# Nanobody substitutions against a polymerase nucleotidyl transferase domain

The target was a polymerase nucleotidyl transferase domain-containing protein from unclassified Planctomycetota.

Target sequence: MPVRSTGSADMQMSAEEHDALSRVAQALRDRFGAKEVILYGSAARGQLDEESDIDLLVVLPRMDWEIQKQIIGVCFEAQLVCGRVFSATCFTTQEMASSPLRSSPLVLAARREGQDL

Starting nanobody, numbered sequentially along the chain: QVQLVESGGSLVQPGGSLRLSCAASGRTFSINLMGWFRQAPGKEREFVAAIQLIIGSTNYADSAKGRFTLSRDNTKNTVYLQMNSLKPDDTAVYYCAATTHVTTYLYPELVKYWGQGTQVTVSS

A model of the two together, with the target as the first chain:
Amino acid sequence: MPVRSTGSADMQMSAEEHDALSRVAQALRDRFGAKEVILYGSAARGQLDEESDIDLLVVLPRMDWEIQKQIIGVCFEAQLVCGRVFSATCFTTQEMASSPLRSSPLVLAARREGQDL
Amino acid sequence: QVQLVESGGSLVQPGGSLRLSCAASGRTFSINLMGWFRQAPGKEREFVAAIQLIIGSTNYADSAKGRFTLSRDNTKNTVYLQMNSLKPDDTAVYYCAATTHVTTYLYPELVKYWGQGTQVTVSS
């Protein structure tokens, strides 16, 4: 199913990076139950350069140490495949419902400029 | 509860070097990233460097790249910031910071534990 964009449909990633991103997003949803996976930052703005990360904001129903390790591992595997760092920042659904973090500059920017995956 | 204790701040000449230390104590098992911020008089606190404690990757602010090196002692929950080629613009209070969130970048709003700060002064 195509992922909706909040702005331009154009993303300036290589086919290899795009494929790796799709696999990371799918893993986050399928293995960890992610409710939101938002691409933001320079990749979402079409301003990716060779030093830029692919930035993801992830919202999932629970977090524990084992889940943390596995998510870090998924991102690291994607980096090994395509050479680009995947930088996931994770929140729980409870944090998005009731924590001041839901209104933090990071979350607000990701929701304003980001692309749902 | 985690406590972060910085040490190593001092007065140095331009071009000099300093090594800052941050020791974490208490319930440290949940810390994912540790790193450093700094705050010069009249400026906002700004990110300097952070290290991901699981995979050991490091990130640096542009102003620190090539001059500062962040390292860790895996056995002591301690990180070190080696600062070389110091400039007057590096004068600031340096704060150790840590988060329990999964992230690669140490956003200030995700910092759960702050140290008390250590003063670095680079005087011409």

All structures and binding effects described here were computed, and none was tested by experiment.

## Round 1: Tyr107→Gln

Substituting Tyr107→Gln in CDR3 of the starting nanobody, the initial template, gave a large predicted loss. The tyrosine had hydrogen-bonded to target Tyr40 and rested against target Leu106. Glutamine can also form hydrogen bonds, but it is more flexible and lacks a broad ring to lay against a leucine. The variant could not be placed reliably on the target, so its contacts remained unknown.

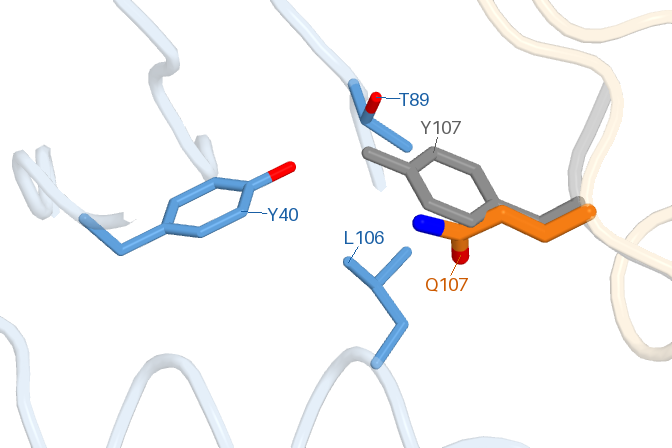
Tyr107→Gln laid onto the template's pose near target Tyr40, Thr89 and Leu106, with the old side chain gray, the new one orange and target residues blue. The close-ups each come from a single predicted structure, whose polar contacts are dashed; some don't hold up in repeat predictions, and the text doesn't count them.

## Round 2: Tyr107→Phe

With Tyr107→Phe, predicted binding was greatly reduced. Phenylalanine kept the ring but lacked the hydroxyl suited to bonding with target Tyr40, and no dependable binding pose emerged. Together with the glutamine result, this suggested that the position needed both an aromatic surface and a polar tip.

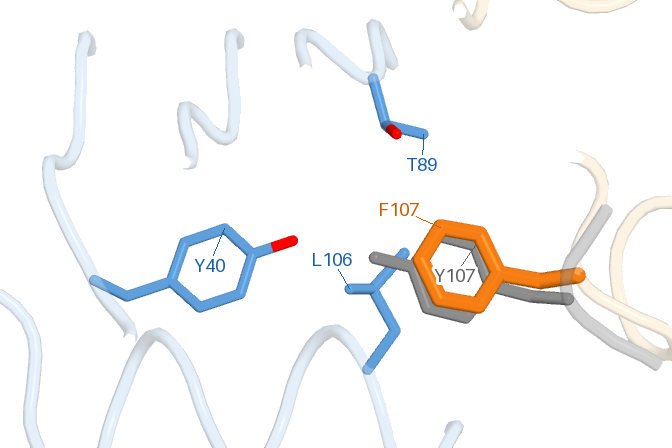
Tyr107→Phe beside target Tyr40, Thr89 and Leu106.

## Round 3: His101→Trp

The modelled interaction got much weaker with His101→Trp in CDR3. Histidine had lain against target Phe91 while hydrogen-bonding to target Glu95, serving a nonpolar and an acidic neighbour with one small ring. Tryptophan is bulkier and holds its hydrogen-bond donor in a different place, so it may have been unable to suit both. Its binding pose was too uncertain to confirm this.

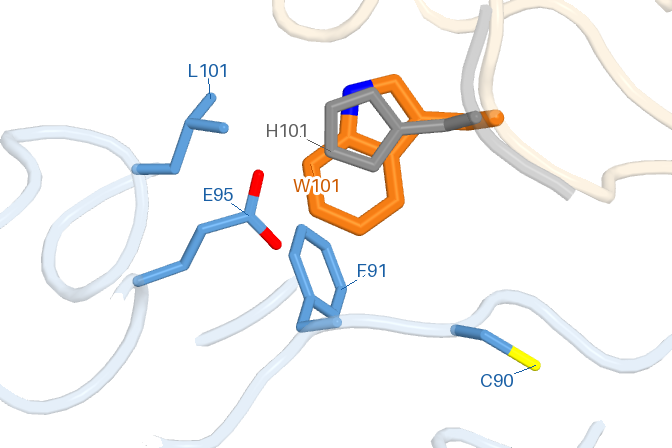
His101→Trp laid onto the template's pose among target Cys90, Phe91, Glu95 and Leu101.

## Round 4: Gln52→Glu

Gln52→Glu, in CDR2, produced a large predicted loss. Glutamine had only grazed target Ile72, whereas glutamate packed against it. In CDR3, Thr104 gave up its packing on target Ser87 and gained hydrogen bonding to the backbone of target Ala88. Binder Asp62 also came close to the like-charged target Glu51. That repulsion, and the cost of holding a carboxylate against a nonpolar side chain, may have outweighed the new contacts.

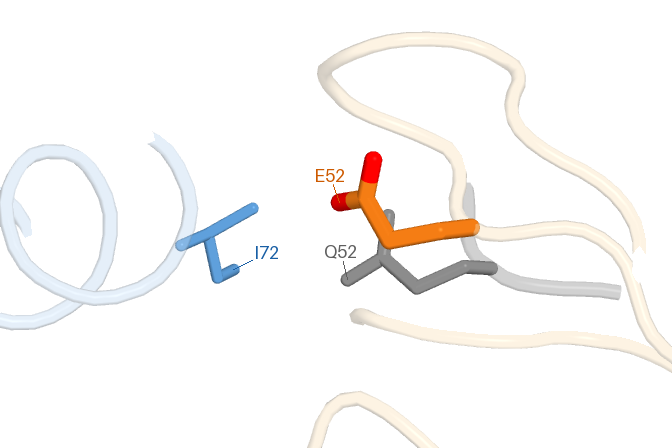
Gln52→Glu next to target Ile72.

## Round 5: Tyr105→Leu

Predicted binding fell sharply after the CDR3 substitution Tyr105→Leu. The tyrosine had made only glancing contact with target Ser87, and the leucine variant had no trustworthy pose. So light a contact did not explain so large an effect. The ring may have helped to shape the loop, or its hydroxyl may have suited the polar surroundings.

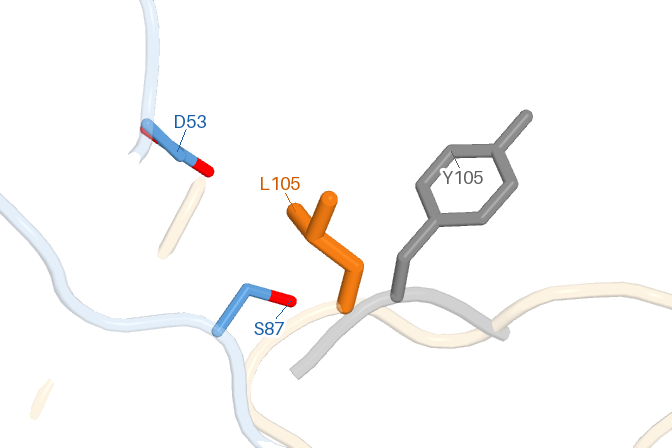
Tyr105→Leu near target Asp53 and Ser87.

## Round 6: Thr103→Tyr

Thr103→Tyr, also in CDR3, made the modelled interaction far weaker. Threonine had both packed against and hydrogen-bonded to Thr89, on a strand of the target. Tyrosine retains a hydroxyl but carries it much farther from the backbone, probably too far for a loop lying so close to that strand. The variant did not settle into a credible pose.

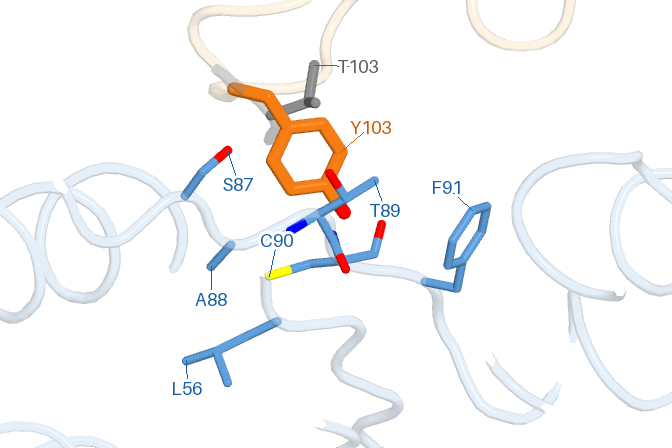
Thr103→Tyr laid onto the template's pose near target Leu56, Ser87, Ala88, Thr89, Cys90 and Phe91.

## Round 7: Ile55→Pro

A large predicted loss followed Ile55→Pro in CDR2. Isoleucine had packed against Ile72 on a target helix, a natural pairing of nonpolar side chains, but proline scarcely reached it. The hydrogen bond from binder Asn32 to target Gln68 disappeared too. The shorter reach probably cost hydrophobic contact, and proline's constrained backbone may also have disturbed the loop.

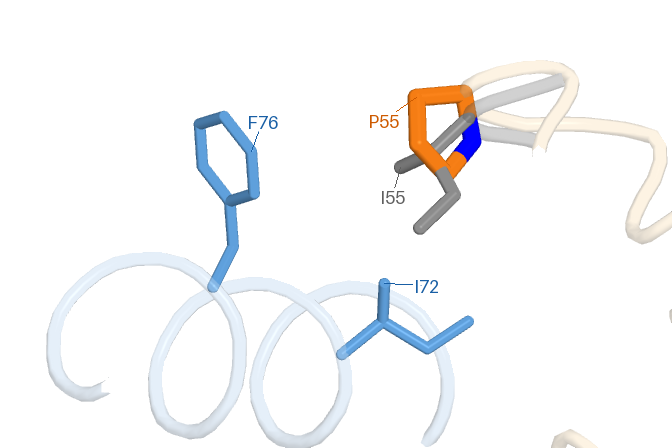
Ile55→Pro beside target Ile72 and Phe76.

## Round 8: Glu109→Leu

Glu109→Leu in CDR3 left predicted binding much reduced. Glutamate had rested on target Ser104 and hydrogen-bonded to the backbone of target Leu106. A carboxylate is a good acceptor for an exposed backbone NH, a role that leucine's side chain cannot fill. Losing this anchor was a plausible cause, although no reliable pose was available for comparison. The starting nanobody remained the template.

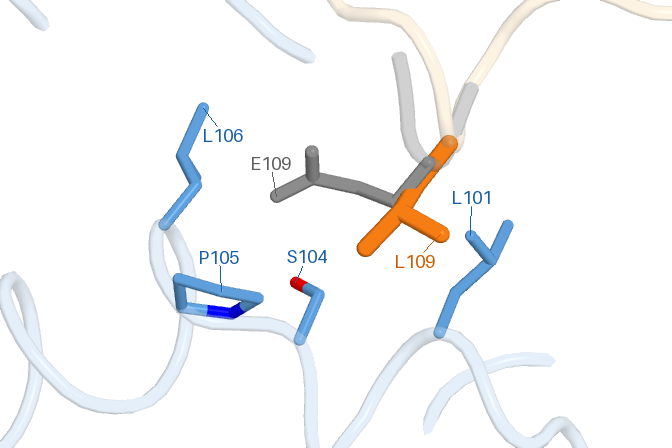
Glu109→Leu near target Leu101, Ser104, Pro105 and Leu106.

## Round 9: Asn32→Pro

Asn32→Pro, in CDR1, brought a predicted gain. Asparagine had hydrogen-bonded to target Gln68, while proline packed against target Trp65. Gln68 found a new partner in the backbone of binder Thr100, so the design added a nonpolar contact without leaving that polar group unpaired. Proline sits well against aromatic rings and may also have steadied the loop. This variant became the template.

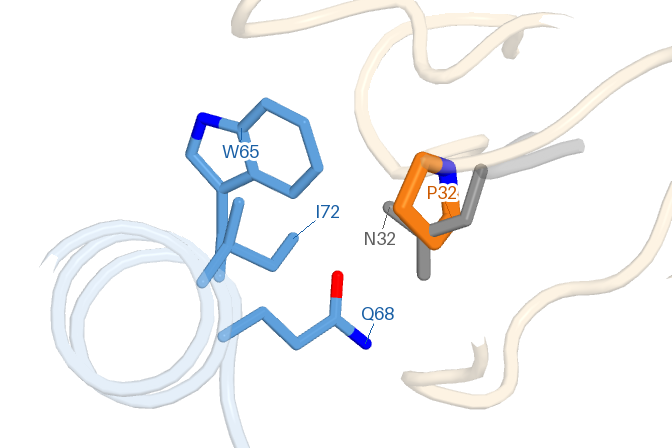
Asn32→Pro near target Trp65, Gln68 and Ile72.

## Round 10: Ile55→Glu

On the Pro32 template, Ile55→Glu reduced predicted binding. The CDR2 isoleucine had covered both Ile72 and Phe76 of the target, but glutamate merely brushed Ile72. A charged side chain is a poor partner for such an oily patch. As with proline at this position, the likely cost was the lost hydrophobic packing.

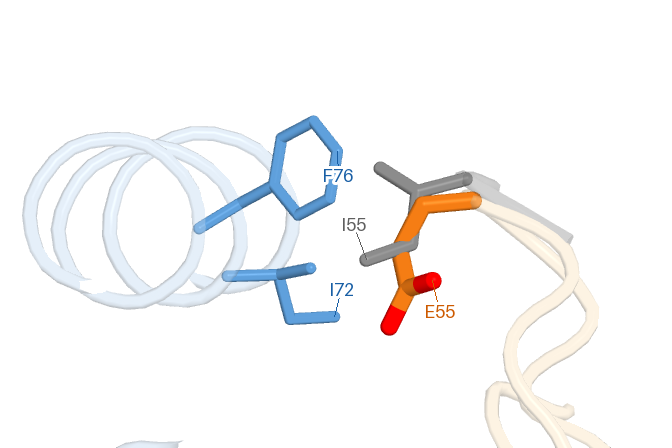
Ile55→Glu beside target Ile72 and Phe76.

## Round 11: Ile31→Arg

The modelled interaction weakened greatly with Ile31→Arg in CDR1. Both side chains made only marginal contact with target Trp65, but the neighbouring binder Pro32 lost its packing on that ring. The long, charged arginine may have shifted the loop, though these small contact changes did not account for the size of the loss.

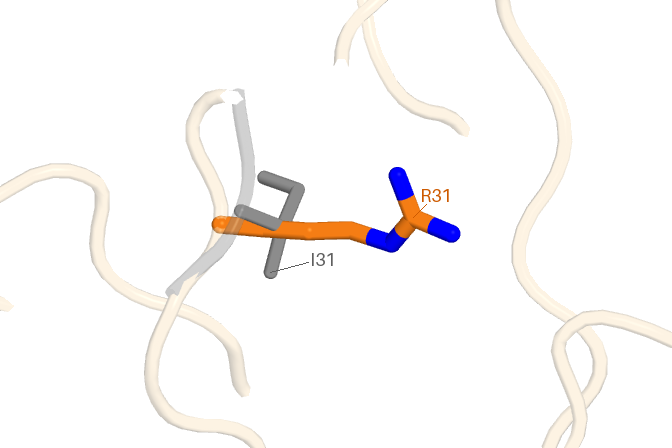
Ile31→Arg, with no target residue close enough to be drawn.

## Round 12: Thr104→Trp

Predicted binding improved with Thr104→Trp in CDR3. Threonine had packed against and hydrogen-bonded to target Ser87. Tryptophan gave up the bond but kept the packing, and extended it to Ala88 on the same strand and to Ile72 and Cys75 on the adjacent helix. Filling this largely nonpolar space apparently more than repaid both the missing bond and the loss of binder Pro32's contact with target Trp65. The design with Pro32 and Trp104 became the template.

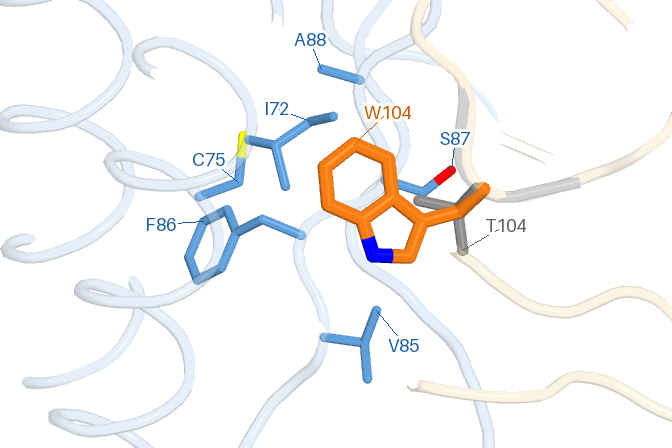
Thr104→Trp among target Ile72, Cys75, Val85, Phe86, Ser87 and Ala88.

## Round 13: Thr100→Lys

Thr100→Lys in CDR3 left predicted binding essentially unchanged. Both residues hydrogen-bonded to target Gln68 through their backbone, and lysine added no side-chain contact. This probably explained why a longer, charged residue was tolerated without benefit. The template kept Thr100.

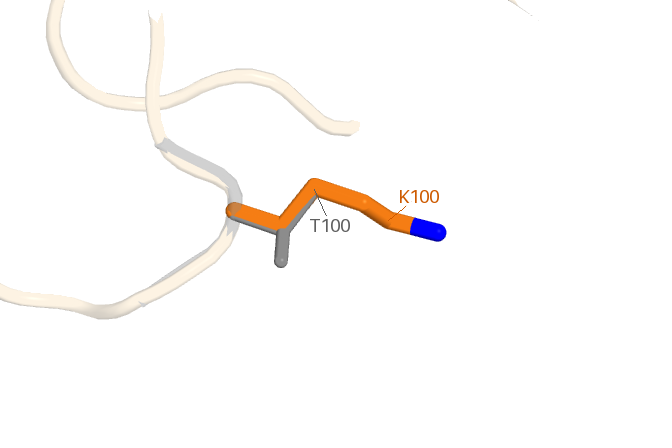
Thr100→Lys, with no target residue near enough to be shown.

## Round 14: Trp104→Val

Trp104→Val resulted in a predicted loss. Valine still touched target Ser87 but no longer packed on Ile72, Cys75 or Ala88. Binder Tyr105 also lost its packing on target Ser87, and binder Tyr107 its hydrogen bond to target Tyr40, although binder Pro32 regained target Trp65. Valine is about the size of the original threonine, so nonpolar character alone seemed insufficient without the reach to span strand and helix. Trp104 stayed.

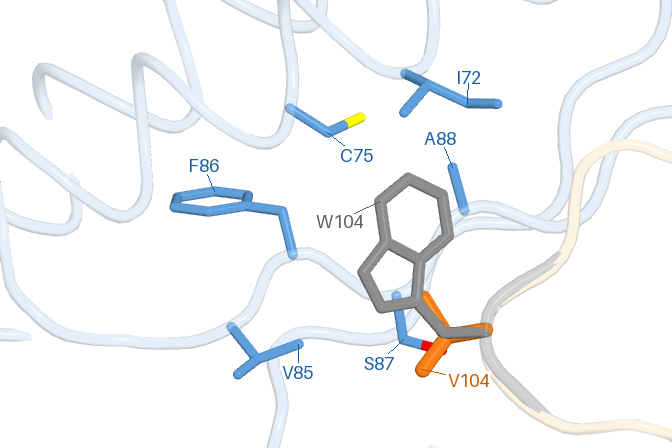
Trp104→Val among target Ile72, Cys75, Val85, Phe86, Ser87 and Ala88.

## Round 15: Ile54→Ser

The modelled interaction held about steady with Ile54→Ser in CDR2. Isoleucine had packed against target Trp65, Lys69 and Ile72, whereas serine only skimmed Ile72. Binder Gln52 and Val102 also lost their packing on Ile72, and the backbone bond from binder Thr100 to target Gln68 went as well. The contacts did not explain the neutral result, a reminder that a well-connected residue can still be replaceable. The template retained Ile54.

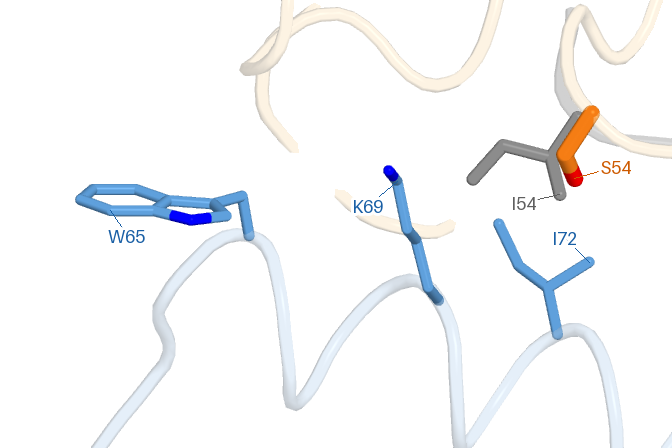
Ile54→Ser near target Trp65, Lys69 and Ile72.

## Round 16: Val102→Tyr

Val102→Tyr in CDR3 caused a large drop in predicted binding. Valine had nestled among target Met63, Gln68, Ile72 and Cys90, with a backbone-to-backbone hydrogen bond to Cys90. Tyrosine kept that bond and traded Met63 for Ile71 and Ala88. However, binder Trp104 lost target Ile72 and Cys75, instead touching Val85 and bonding to the Ala88 backbone, and binder Gln52 lost Ile72 too. The larger ring seemed to crowd the tryptophan away from the helix. The template kept Val102.

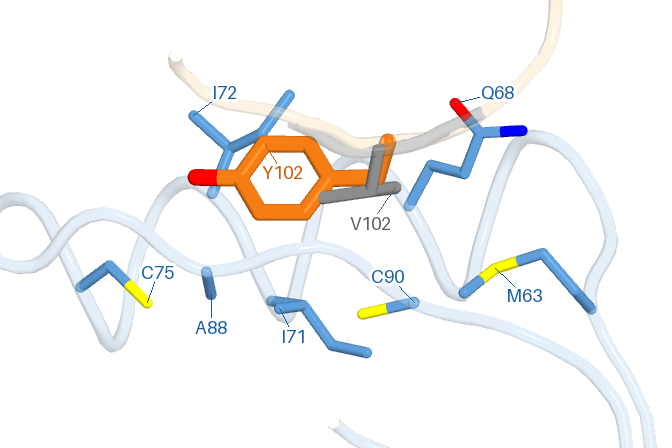
Val102→Tyr among target Met63, Gln68, Ile71, Ile72, Cys75, Ala88 and Cys90.

## The resulting design

The best design carried Asn32→Pro/Thr104→Trp. Its predicted binding was greatly improved over the starting nanobody, and its interface was modelled with confidence. In that model, binder Pro32 rested against target Gln68, and binder Tyr105 packed on target Asp53 and Ser87 while hydrogen-bonding to Asp53.

Final sequence: QVQLVESGGSLVQPGGSLRLSCAASGRTFSIPLMGWFRQAPGKEREFVAAIQLIIGSTNYADSAKGRFTLSRDNTKNTVYLQMNSLKPDDTAVYYCAATTHVTWYLYPELVKYWGQGTQVTVSS

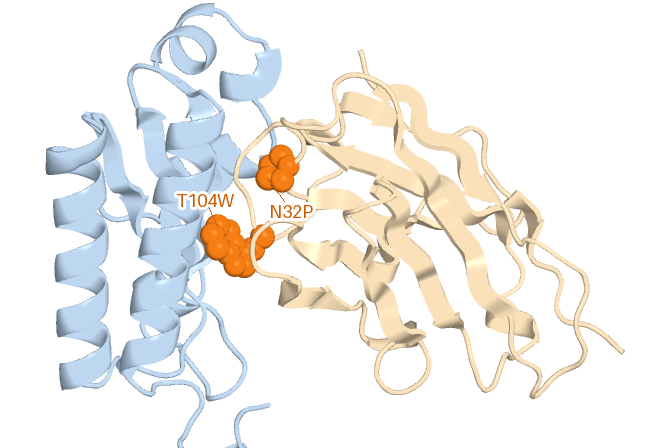
The whole final complex, with the target pale blue, the binder pale orange and the side chains that differ from the start as orange spheres.

## What this target wants from a binder

The predictions favored a CDR3 lying closely along the target strand from Ser87 to Phe91, with side chains sized to their spaces. Binder position 102 suited a compact valine, its backbone paired with target Cys90, and position 103 a short threonine bonded to target Thr89. Position 104 was where bulk paid, with tryptophan reaching across to target Ile72 and Cys75.

The models also favored keeping the nanobody's specific polar pairings: His101 with target Glu95, Tyr105 with Asp53, Tyr107 with Tyr40, and Glu109 with the Leu106 backbone. Binder Leu110 added nonpolar cover over target Phe91 and Leu101, though it was never varied.

Along the target helix, the preferred binder residues were proline at 32, neutral glutamine at 52 and a hydrophobic isoleucine at 55, facing target Ile72 and Phe76. Positions 54 and 100 each tolerated the one substitution tried. The predictions argued against larger aromatic residues at binder positions 101 to 103, negative charge at 52 or 55, proline at 55, arginine at 31, and removal of the polar groups at 105, 107 or 109.